Our target was a LytR/CpsA/Psr regulator C-terminal domain-containing protein from Cyanophyceae: MIVMVSGSRCIQELPTPAIISLNKIIELEFKVILGDAPGVDNLVQQYLKSQGYQNVTVYYAMFNGNGKPRNSNGFKTVGVYGNYVDRDQQMCAIANYGLAIWDGKSRGTAANIQRVKRTKVIFA

We started from this antibody Fv, with its heavy chain (HC) and light chain (LC) each numbered sequentially: VH: EVQLVQSGAEVKKPGASVKVSCKASGYTNTGLAIHWVRQAPGQGLEWIGGIRPKNGETIYRRKFQGRVTMTADTSTSTVYMELSSLRSEDTAVYYCARRGDTPLAYWGQGTLVTVSS VL: DVQVTQSPSSLSASVGDRVTITCRSSQSLIVFDFLIFLSWYLHKPGKAPQLLIYEGSNRASGVPDRFSGSGSGTDFTLTISSLQPEDFATYYCMQTRDRPITFGQGTKVEIK

Modelled complex:
Amino acid sequence: MIVMVSGSRCIQELPTPAIISLNKIIELEFKVILGDAPGVDNLVQQYLKSQGYQNVTVYYAMFNGNGKPRNSNGFKTVGVYGNYVDRDQQMCAIANYGLAIWDGKSRGTAANIQRVKRTKVIFA
Amino acid sequence: EVQLVQSGAEVKKPGASVKVSCKASGYTNTGLAIHWVRQAPGQGLEWIGGIRPKNGETIYRRKFQGRVTMTADTSTSTVYMELSSLRSEDTAVYYCARRGDTPLAYWGQGTLVTVSS
Amino acid sequence: DVQVTQSPSSLSASVGDRVTITCRSSQSLIVFDFLIFLSWYLHKPGKAPQLLIYEGSNRASGVPDRFSGSGSGTDFTLTISSLQPEDFATYYCMQTRDRPITFGQGTKVEIK
């Protein structure tokens, strides 16, 4: 079971419903995939690390076939050739479920909500 | 291909302890829990608890709290379940199990533990 | 705790019969608004339990088409459309929504 976690870059703390959902993901032992961005991506990585949860893979974009993740917090990483849209498309293609923590405005998160058929959306 | 191979049958007296092993092969993700489930004669399946081998984190069903200890040896890909203060009602087949892409997809062959005077 | 209750506790059937087993949960097994945390297992004496159905209705790999699962929320059904000789066994539903993980009491399907 693979859950793609995504969300807005401007969010500075995870809302309580997001923490509840992440705790359930840990209990259910889902594989978490997420990006390397500031905001939700980094906050979720930090939370999962604080809980000792290791079934996590961080995806990042390799614009010129090179690069490293902006934030990985010691998790396994996968580089995706291309831009951030290419990265997100590859992640959405393998995800079984989505969890989105969204400010209601960011377009990248909106696109991921549409790509992953079964996504829970938490507004923050 | 994940395979779980358990230690052999055991006969114990009331008040003793038993330690059942479960060795995983083909298993590469030690962040996933190994669960223990038992079946007493004429009874259904009963979850005992689980352990995450990578960090040793355990969770036990309340009725077994204080009598069960689960440990892991990642160097041998083996987890252990020890049940102490055995009673006749602990006579059961004990299974280890692990999720795959689906819940509890891989099961050990079972270990019969008989508790008798 | 989340409890699951099966019906019937046992049944007798002949090869070719349609068999239906029900499982009722004390709480909804839906998580994240769409995930169903109910599975069905087949168990024969001397063998490990075998996963048949996950997420309420999905057949596990290698499971014959005669096995189907249905339902949502609290009420679930396992159906065997045409019973075969190898299907005489005990069947369990299992919830994994919450810990402790709990099983139904089992349904023994016996040859008539």
């Amino acid at each position: 079971m693979i859950v793609m976690v995504s969300g807005s870059r401007c969010i500075q703390e995870l809302p309580t419903p997001a923490i509840i959902s992440l705790n359930k993901i840990i209990e259910l032992e889902f594989k978490v995939i997420l990006g390397d961005a500031p905001g939700v991506d980094n906050l979720v990585q930090q939370y999962l690390k604080s809980q000792g949860y290791q079934n996590v893979t961080v995806y990042y974009a390799m614009f010129n076939g090179n690069g490293k993740p902006r934030n990985s917090n010691g998790f396994k990483t996968v580089g995706v050739y291309g831009n951030y849209v290419d990265r997100d498309q590859q992640m959405c293609a393998i995800a079984n479920y989505g969890l989105a923590i969204w400010d209601g405005k960011s377009r990248g998160t909106a696109a991921n909500i549409q790509r992953v058929k079964r996504t829970k959306v938490i507004f923050a | 291909e994940v395979q779980l191979v358990q230690s052999g049958a055991e006969v114990k007296k009331p008040g003793a302890s038993v330690k059942v092993s479960c060795k995983a092969s083909g298993y590469t993700n030690t962040g996933l829990a190994i669960h223990w489930v038992r079946q007493a004669p004429g009874q259904g399946l009963e979850w005992i608890g689980g352990i995450r081998p990578k960090n040793g984190e355990t969770i036990y069903r309340r009725k077994f709290q204080g009598r069960v200890t689960m440990t892991a040896d990642t160097s041998t890909s083996t987890v252990y379940m020890e049940l102490s203060s055995l009673r006749s009602e602990d006579t059961a087949v004990y299974y280890c199990a692990r999720r795959g892409d689906t819940p509890l997809a891989y099961w050990g062959q079972g270990t019969l533990v008989t508790v008798s005077s | 705790d989340v409890q699951v209750t099966q019906s019937p506790s046992s049944l007798s059937a002949s090869v070719g019969d349609r068999v239906t087993i029900t499982c009722r949960s004390s709480q909804s097994l839906i998580v994240f608004d769409f995930l169903i945390f109910l599975s069905w297992y087949l168990h024969k004496p001397g063998k490990a339990p075998q996963l048949l159905i996950y997420e309420g209705s999905n057949r596990a790999s290698g499971v014959p088409d005669r096995f189907s699962g249905s339902g949502s929320g609290t009420d679930f059904t396992l159906t065997i459309s045409s019973l075969q000789p190898e299907d005489f066994a005990t069947y369990y539903c299992m919830q994994t929504r919450d810990r402790p993980i709990t099983f139904g009491q089992g349904t023994k399907v016996e040859i008539k």

Every structure and every shift in binding described here came from a computational model judging predicted interfaces, and none was measured.

Trial 1 paired LC F32->L in CDR-L1 with LC R99->P in CDR-L3, and it scored below the start, our running best. It gave up an aromatic ring and a positive charge, but neither design could be placed reliably on the target, so no contacts explained the drop.

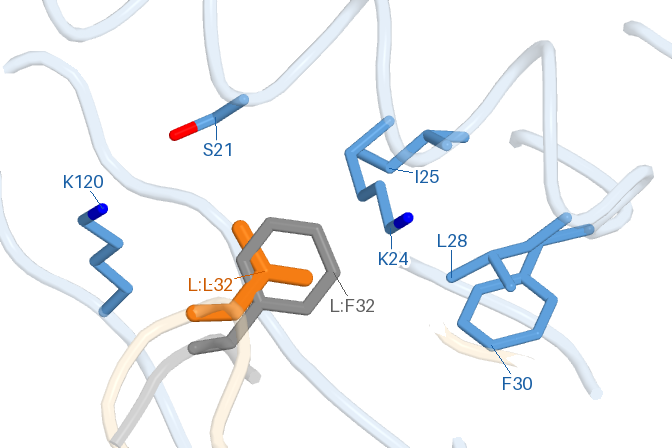
LC F32->L near target K24, I25 and F30, with the old side chain gray, the new one orange and target residues blue. Here and below, any dashes link polar atoms that lie close in one sampled model; a bond that most other predictions lack is treated as absent in the text.

In trial 2, HC N29->P in CDR-H1 scored about level with the start and was not kept. Proline replaced a polar amide with a rigid ring, and the binding mode remained uncertain.

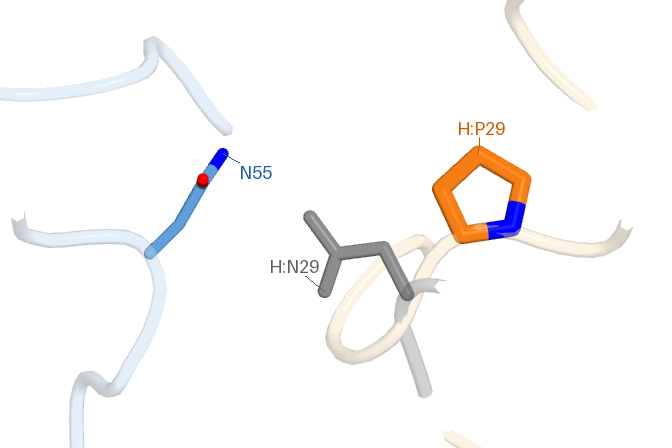
HC N29->P beside target N55.

Trial 3 combined HC N29->H with LC F32->M and scored below the start. Again there was no dependable structure to read. Both setbacks had removed the LC F32 ring, which hinted at its value, though each carried a second change.

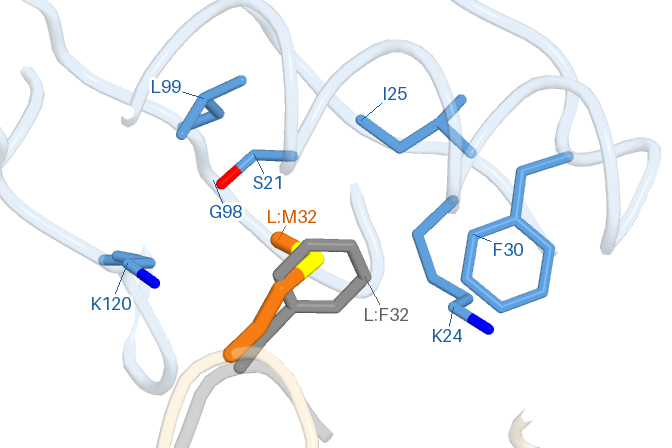
LC F32->M among target S21, I25, F30 and K120.

With LC D98->Q and LC R99->N, trial 4 also scored below the start. Two neighbouring charges in CDR-L3 became neutral amides. Perhaps one or both mattered, but the placement was too uncertain to say.

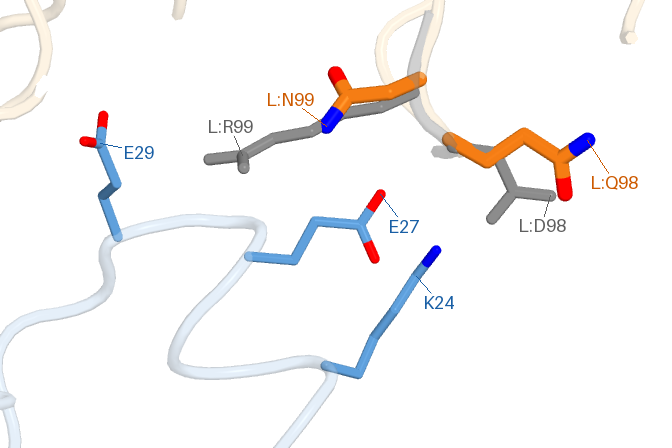
LC D98->Q and LC R99->N near target K24, E27 and E29.

Trial 5, HC N29->S, scored roughly even with the start, which remained the running best. The pose was still unresolved, and in this background the position seemed indifferent to asparagine, proline or serine.

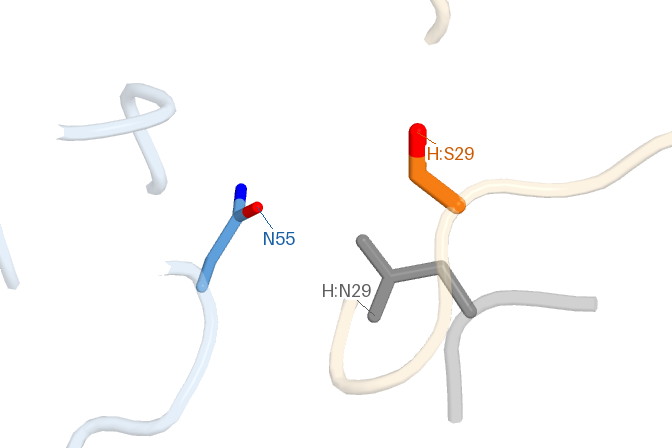
HC N29->S next to target N55.

Trial 6 brought HC A33->R in CDR-H1 and HC K54->N in CDR-H2, and the pair scored above the start. Now we had a credible pose. HC R33 lay against target E29 and hydrogen-bonded to it through the backbone, while HC N54 only brushed target Q54. An arginine beside a glutamate made chemical sense, but either change could have been responsible. Both were carried forward.

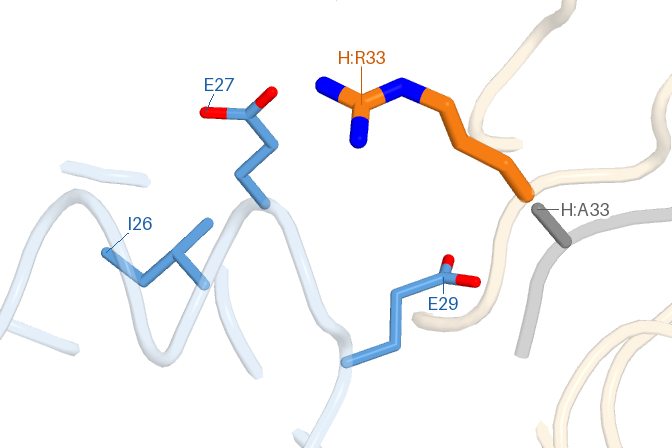
HC A33->R near target I26, E27 and E29.

In trial 7, HC R99->F in CDR-H3 and LC F32->H together scored below the new running best. HC R99 had donated a hydrogen bond to the backbone of target L28, and LC F32 had nestled among target S21, K24, I25, F30 and K120. After the changes, the pose became uncertain again. Polar histidine plausibly suited that largely greasy patch less well, although the heavy-chain change could have contributed.

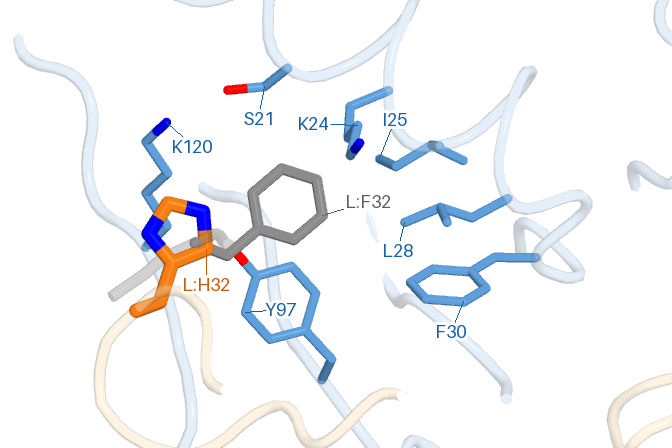
LC F32->H among target S21, K24, I25, F30 and K120.

Trial 8, the reversion HC R33->A plus HC R99->Y, scored above the running best and replaced it. Alanine retained the backbone hydrogen bond to target E29, so that bond needed no arginine. Tyrosine gave up the bond to target L28 and rested against target E29.

Around them, HC H35 gained a hydrogen bond to target E29, LC R99 gained one to the backbone of target E27, and LC F32 reached target Y97. These gains apparently outweighed losing the salt bridge from HC R52 to target E29 and the hydrogen bond from LC E55 to target Y97. Neither change could be credited alone.

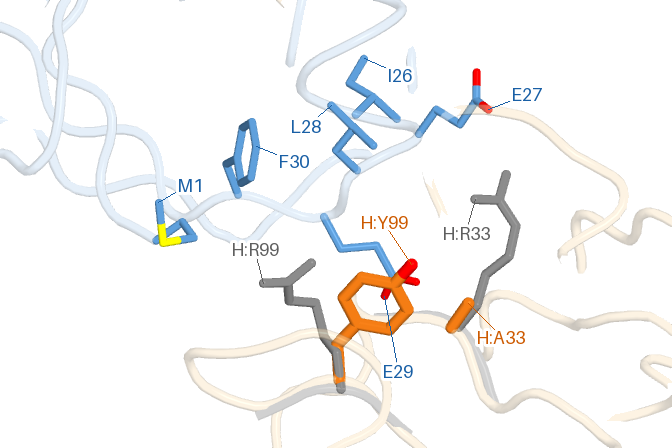
HC R99->Y and HC R33->A around target L28, E29 and F30.

HC N55->D, alone in trial 9, scored above the running best and was kept. Both amide and acid merely grazed target Q51 and G52. Nearby, however, HC R52 left target Y53 and formed a hydrogen bond to the backbone of target Q51. The aspartate may have helped indirectly, by orienting that arginine.

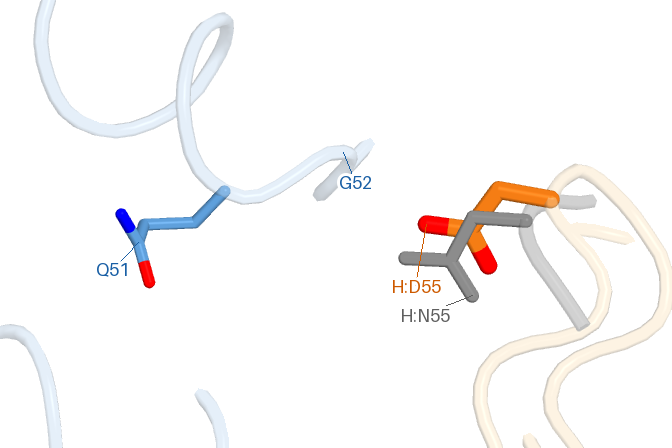
HC N55->D beside target Q51 and G52.

Trial 10 made the CDR-L1 change LC F37->V, which scored above the running best and was carried forward too. Phenylalanine had touched target L28 and F30, whereas valine touched only L28. Yet HC Y99 and LC F32 now settled against that leucine as well. The smaller hydrophobic side chain probably let its neighbours close in.

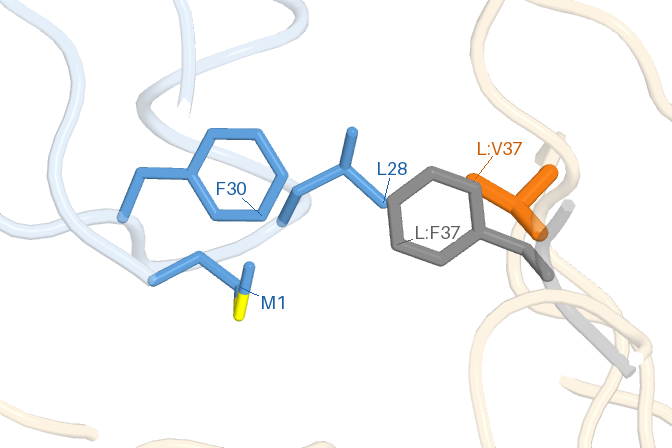
LC F37->V near target M1, L28 and F30.

Trial 11 joined HC Y99->R to LC D98->S and scored below the running best. Arginine recovered its hydrogen bond to the backbone of target L28 and lay along target E29 and F30, but lacked tyrosine's packing against the leucine. Serine lost the salt bridge from LC D98 to target K24. Either loss could have hurt, and a new hydrogen bond from HC N54 to target Q54 evidently did not compensate.

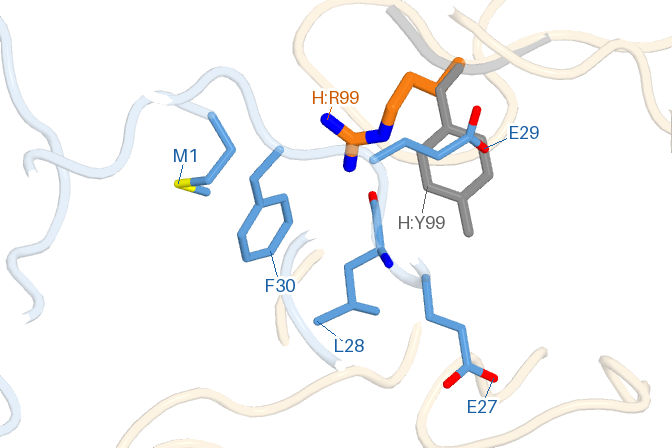
HC Y99->R beside target L28, E29 and F30.

For trial 12, the changes were HC N54->D and LC R99->L, and the result scored far below the running best. HC N54 had hydrogen-bonded to the backbone of target G52 and leaned on target Q54. Aspartate, whose side chain has no donor, lost the bond and most of that contact. Leucine preserved the packing and backbone bond with target E27 but could not form arginine's salt bridge. HC N29 also lost its hydrogen bond to target N55, so the large drop may have reflected polar losses on both chains.

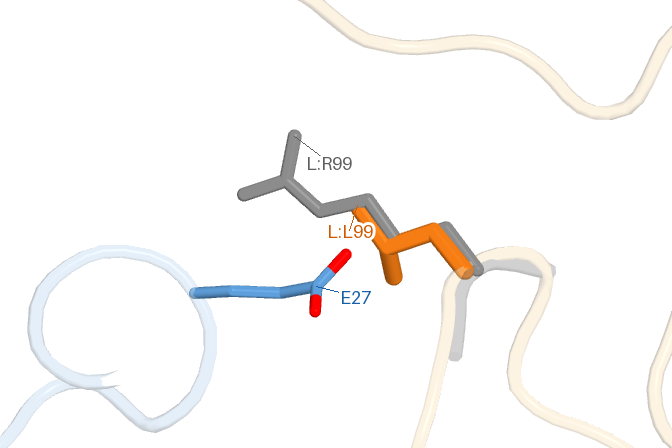
LC R99->L next to target E27.

LC V31->W and LC D98->Q made up trial 13, which scored far below the running best. Tryptophan pressed against target K24 and L28, which valine had hardly reached, but LC F32 lost contact with both, as though crowded out. Glutamine dropped the salt bridge to target K24, and the positive LC R97 now sat close to that lysine. Crowding and repulsion likely outweighed the added packing, including that of HC L32 on target E29.

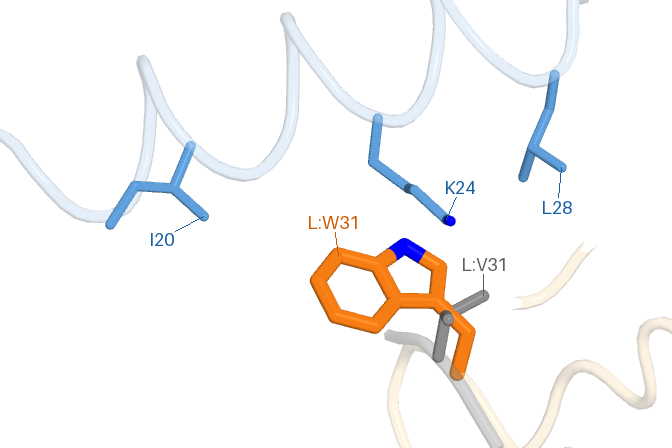
LC V31->W near target I20, K24 and L28.

When trial 14 introduced HC R52->Q and LC V37->D, the design scored far below the running best. The arginine had bonded to the backbone of target Q51 and the valine had rested on target L28, but the variant had no reliable placement. Burying a carboxylate against leucine would be expected to be costly, though its effect was not separated from the loss of the arginine.

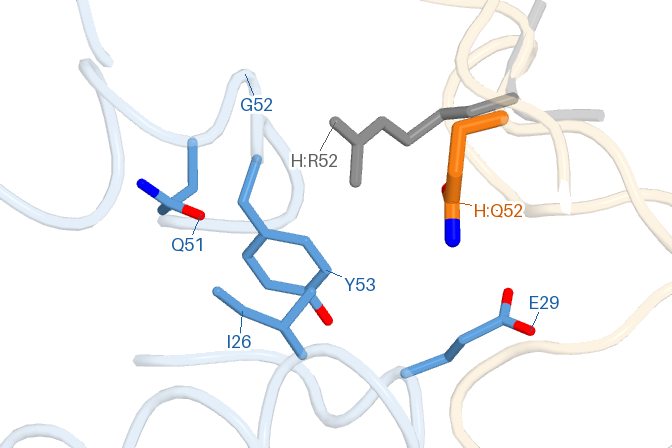
HC R52->Q, laid onto the earlier design's pose, near target E29, Q51 and Y53.

Trial 15 tested HC N54->H with LC F32->Y, scoring below the running best. Histidine matched asparagine's contacts with target G52 and Q54. Tyrosine added a hydrogen bond to the backbone of target S21 and still met target I25 and K120, but came away from target K24 and L28. The hydroxyl may have cost more in fit than its bond repaid, although histidine could have shared the blame.

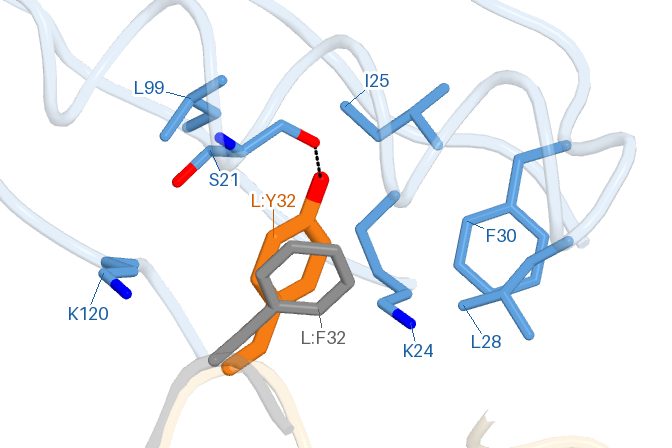
LC F32->Y among target S21, K24, I25, L28 and K120.

In trial 16, LC F34->S with LC L35->F scored below the running best. LC F34 had covered target Y97, R118, T119 and K120, with a backbone hydrogen bond to R118; serine only skimmed the first two. At LC 35, phenylalanine kept target F30 and traded target Y97 for M1. LC F32 picked up target F30 and Y97, including a backbone bond to the latter, but HC Y99 left target L28 and LC E55 lost its hydrogen bond to target Y97. The new ring apparently could not replace the old one.

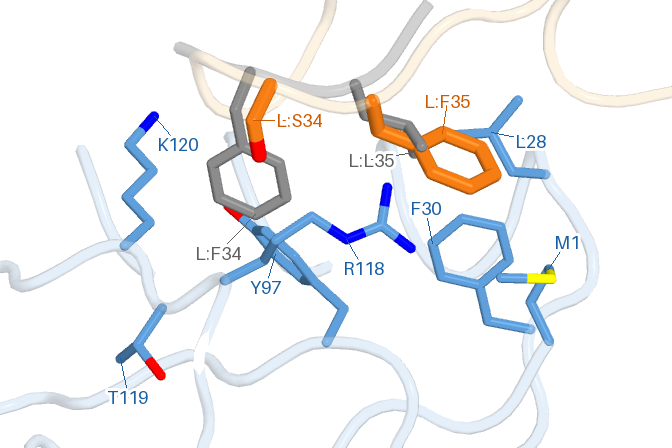
LC F34->S and LC L35->F near target M1, F30, Y97 and R118.

So the best design overall came from trial 10. Carrying HC K54->N, HC N55->D, HC R99->Y and LC F37->V, it scored far above the start and had a confidently predicted interface: VH: EVQLVQSGAEVKKPGASVKVSCKASGYTNTGLAIHWVRQAPGQGLEWIGGIRPNDGETIYRRKFQGRVTMTADTSTSTVYMELSSLRSEDTAVYYCARYGDTPLAYWGQGTLVTVSS VL: DVQVTQSPSSLSASVGDRVTITCRSSQSLIVFDFLIVLSWYLHKPGKAPQLLIYEGSNRASGVPDRFSGSGSGTDFTLTISSLQPEDFATYYCMQTRDRPITFGQGTKVEIK

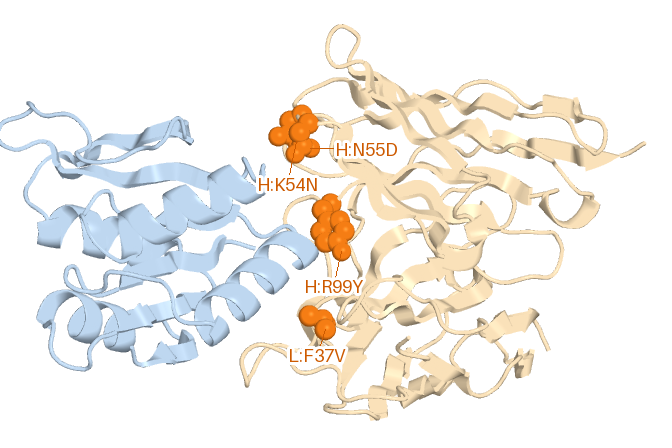
The whole final complex, with the target pale blue, the binder pale orange and the side chains that differ from the start as orange spheres.

What, then, did this target want from a binder? The predictions favored a snug hydrophobic collar around target L28, built from phenylalanine at LC 32, a small valine at LC 37 and tyrosine at HC 99. Beside it, they favored an aromatic LC F34 across target Y97 and R118 to K120, with LC L35 against target F30.

They also favored matched polar partners: an acid at LC 98 for target K24, a base at LC 99 for target E27, and hydrogen bonds from HC H35 and the HC A33 backbone to target E29. Donors at HC 52 and 54 served the backbone of target Q51 and G52, with aspartate preferred at HC 55.

The cautions were less certain, because every setback involved paired changes. Still, the predictions argued against neutralizing the charges at LC 98 and 99, replacing the phenylalanines at LC 32 and 34, adding bulk at LC 31, or setting a charge against target L28.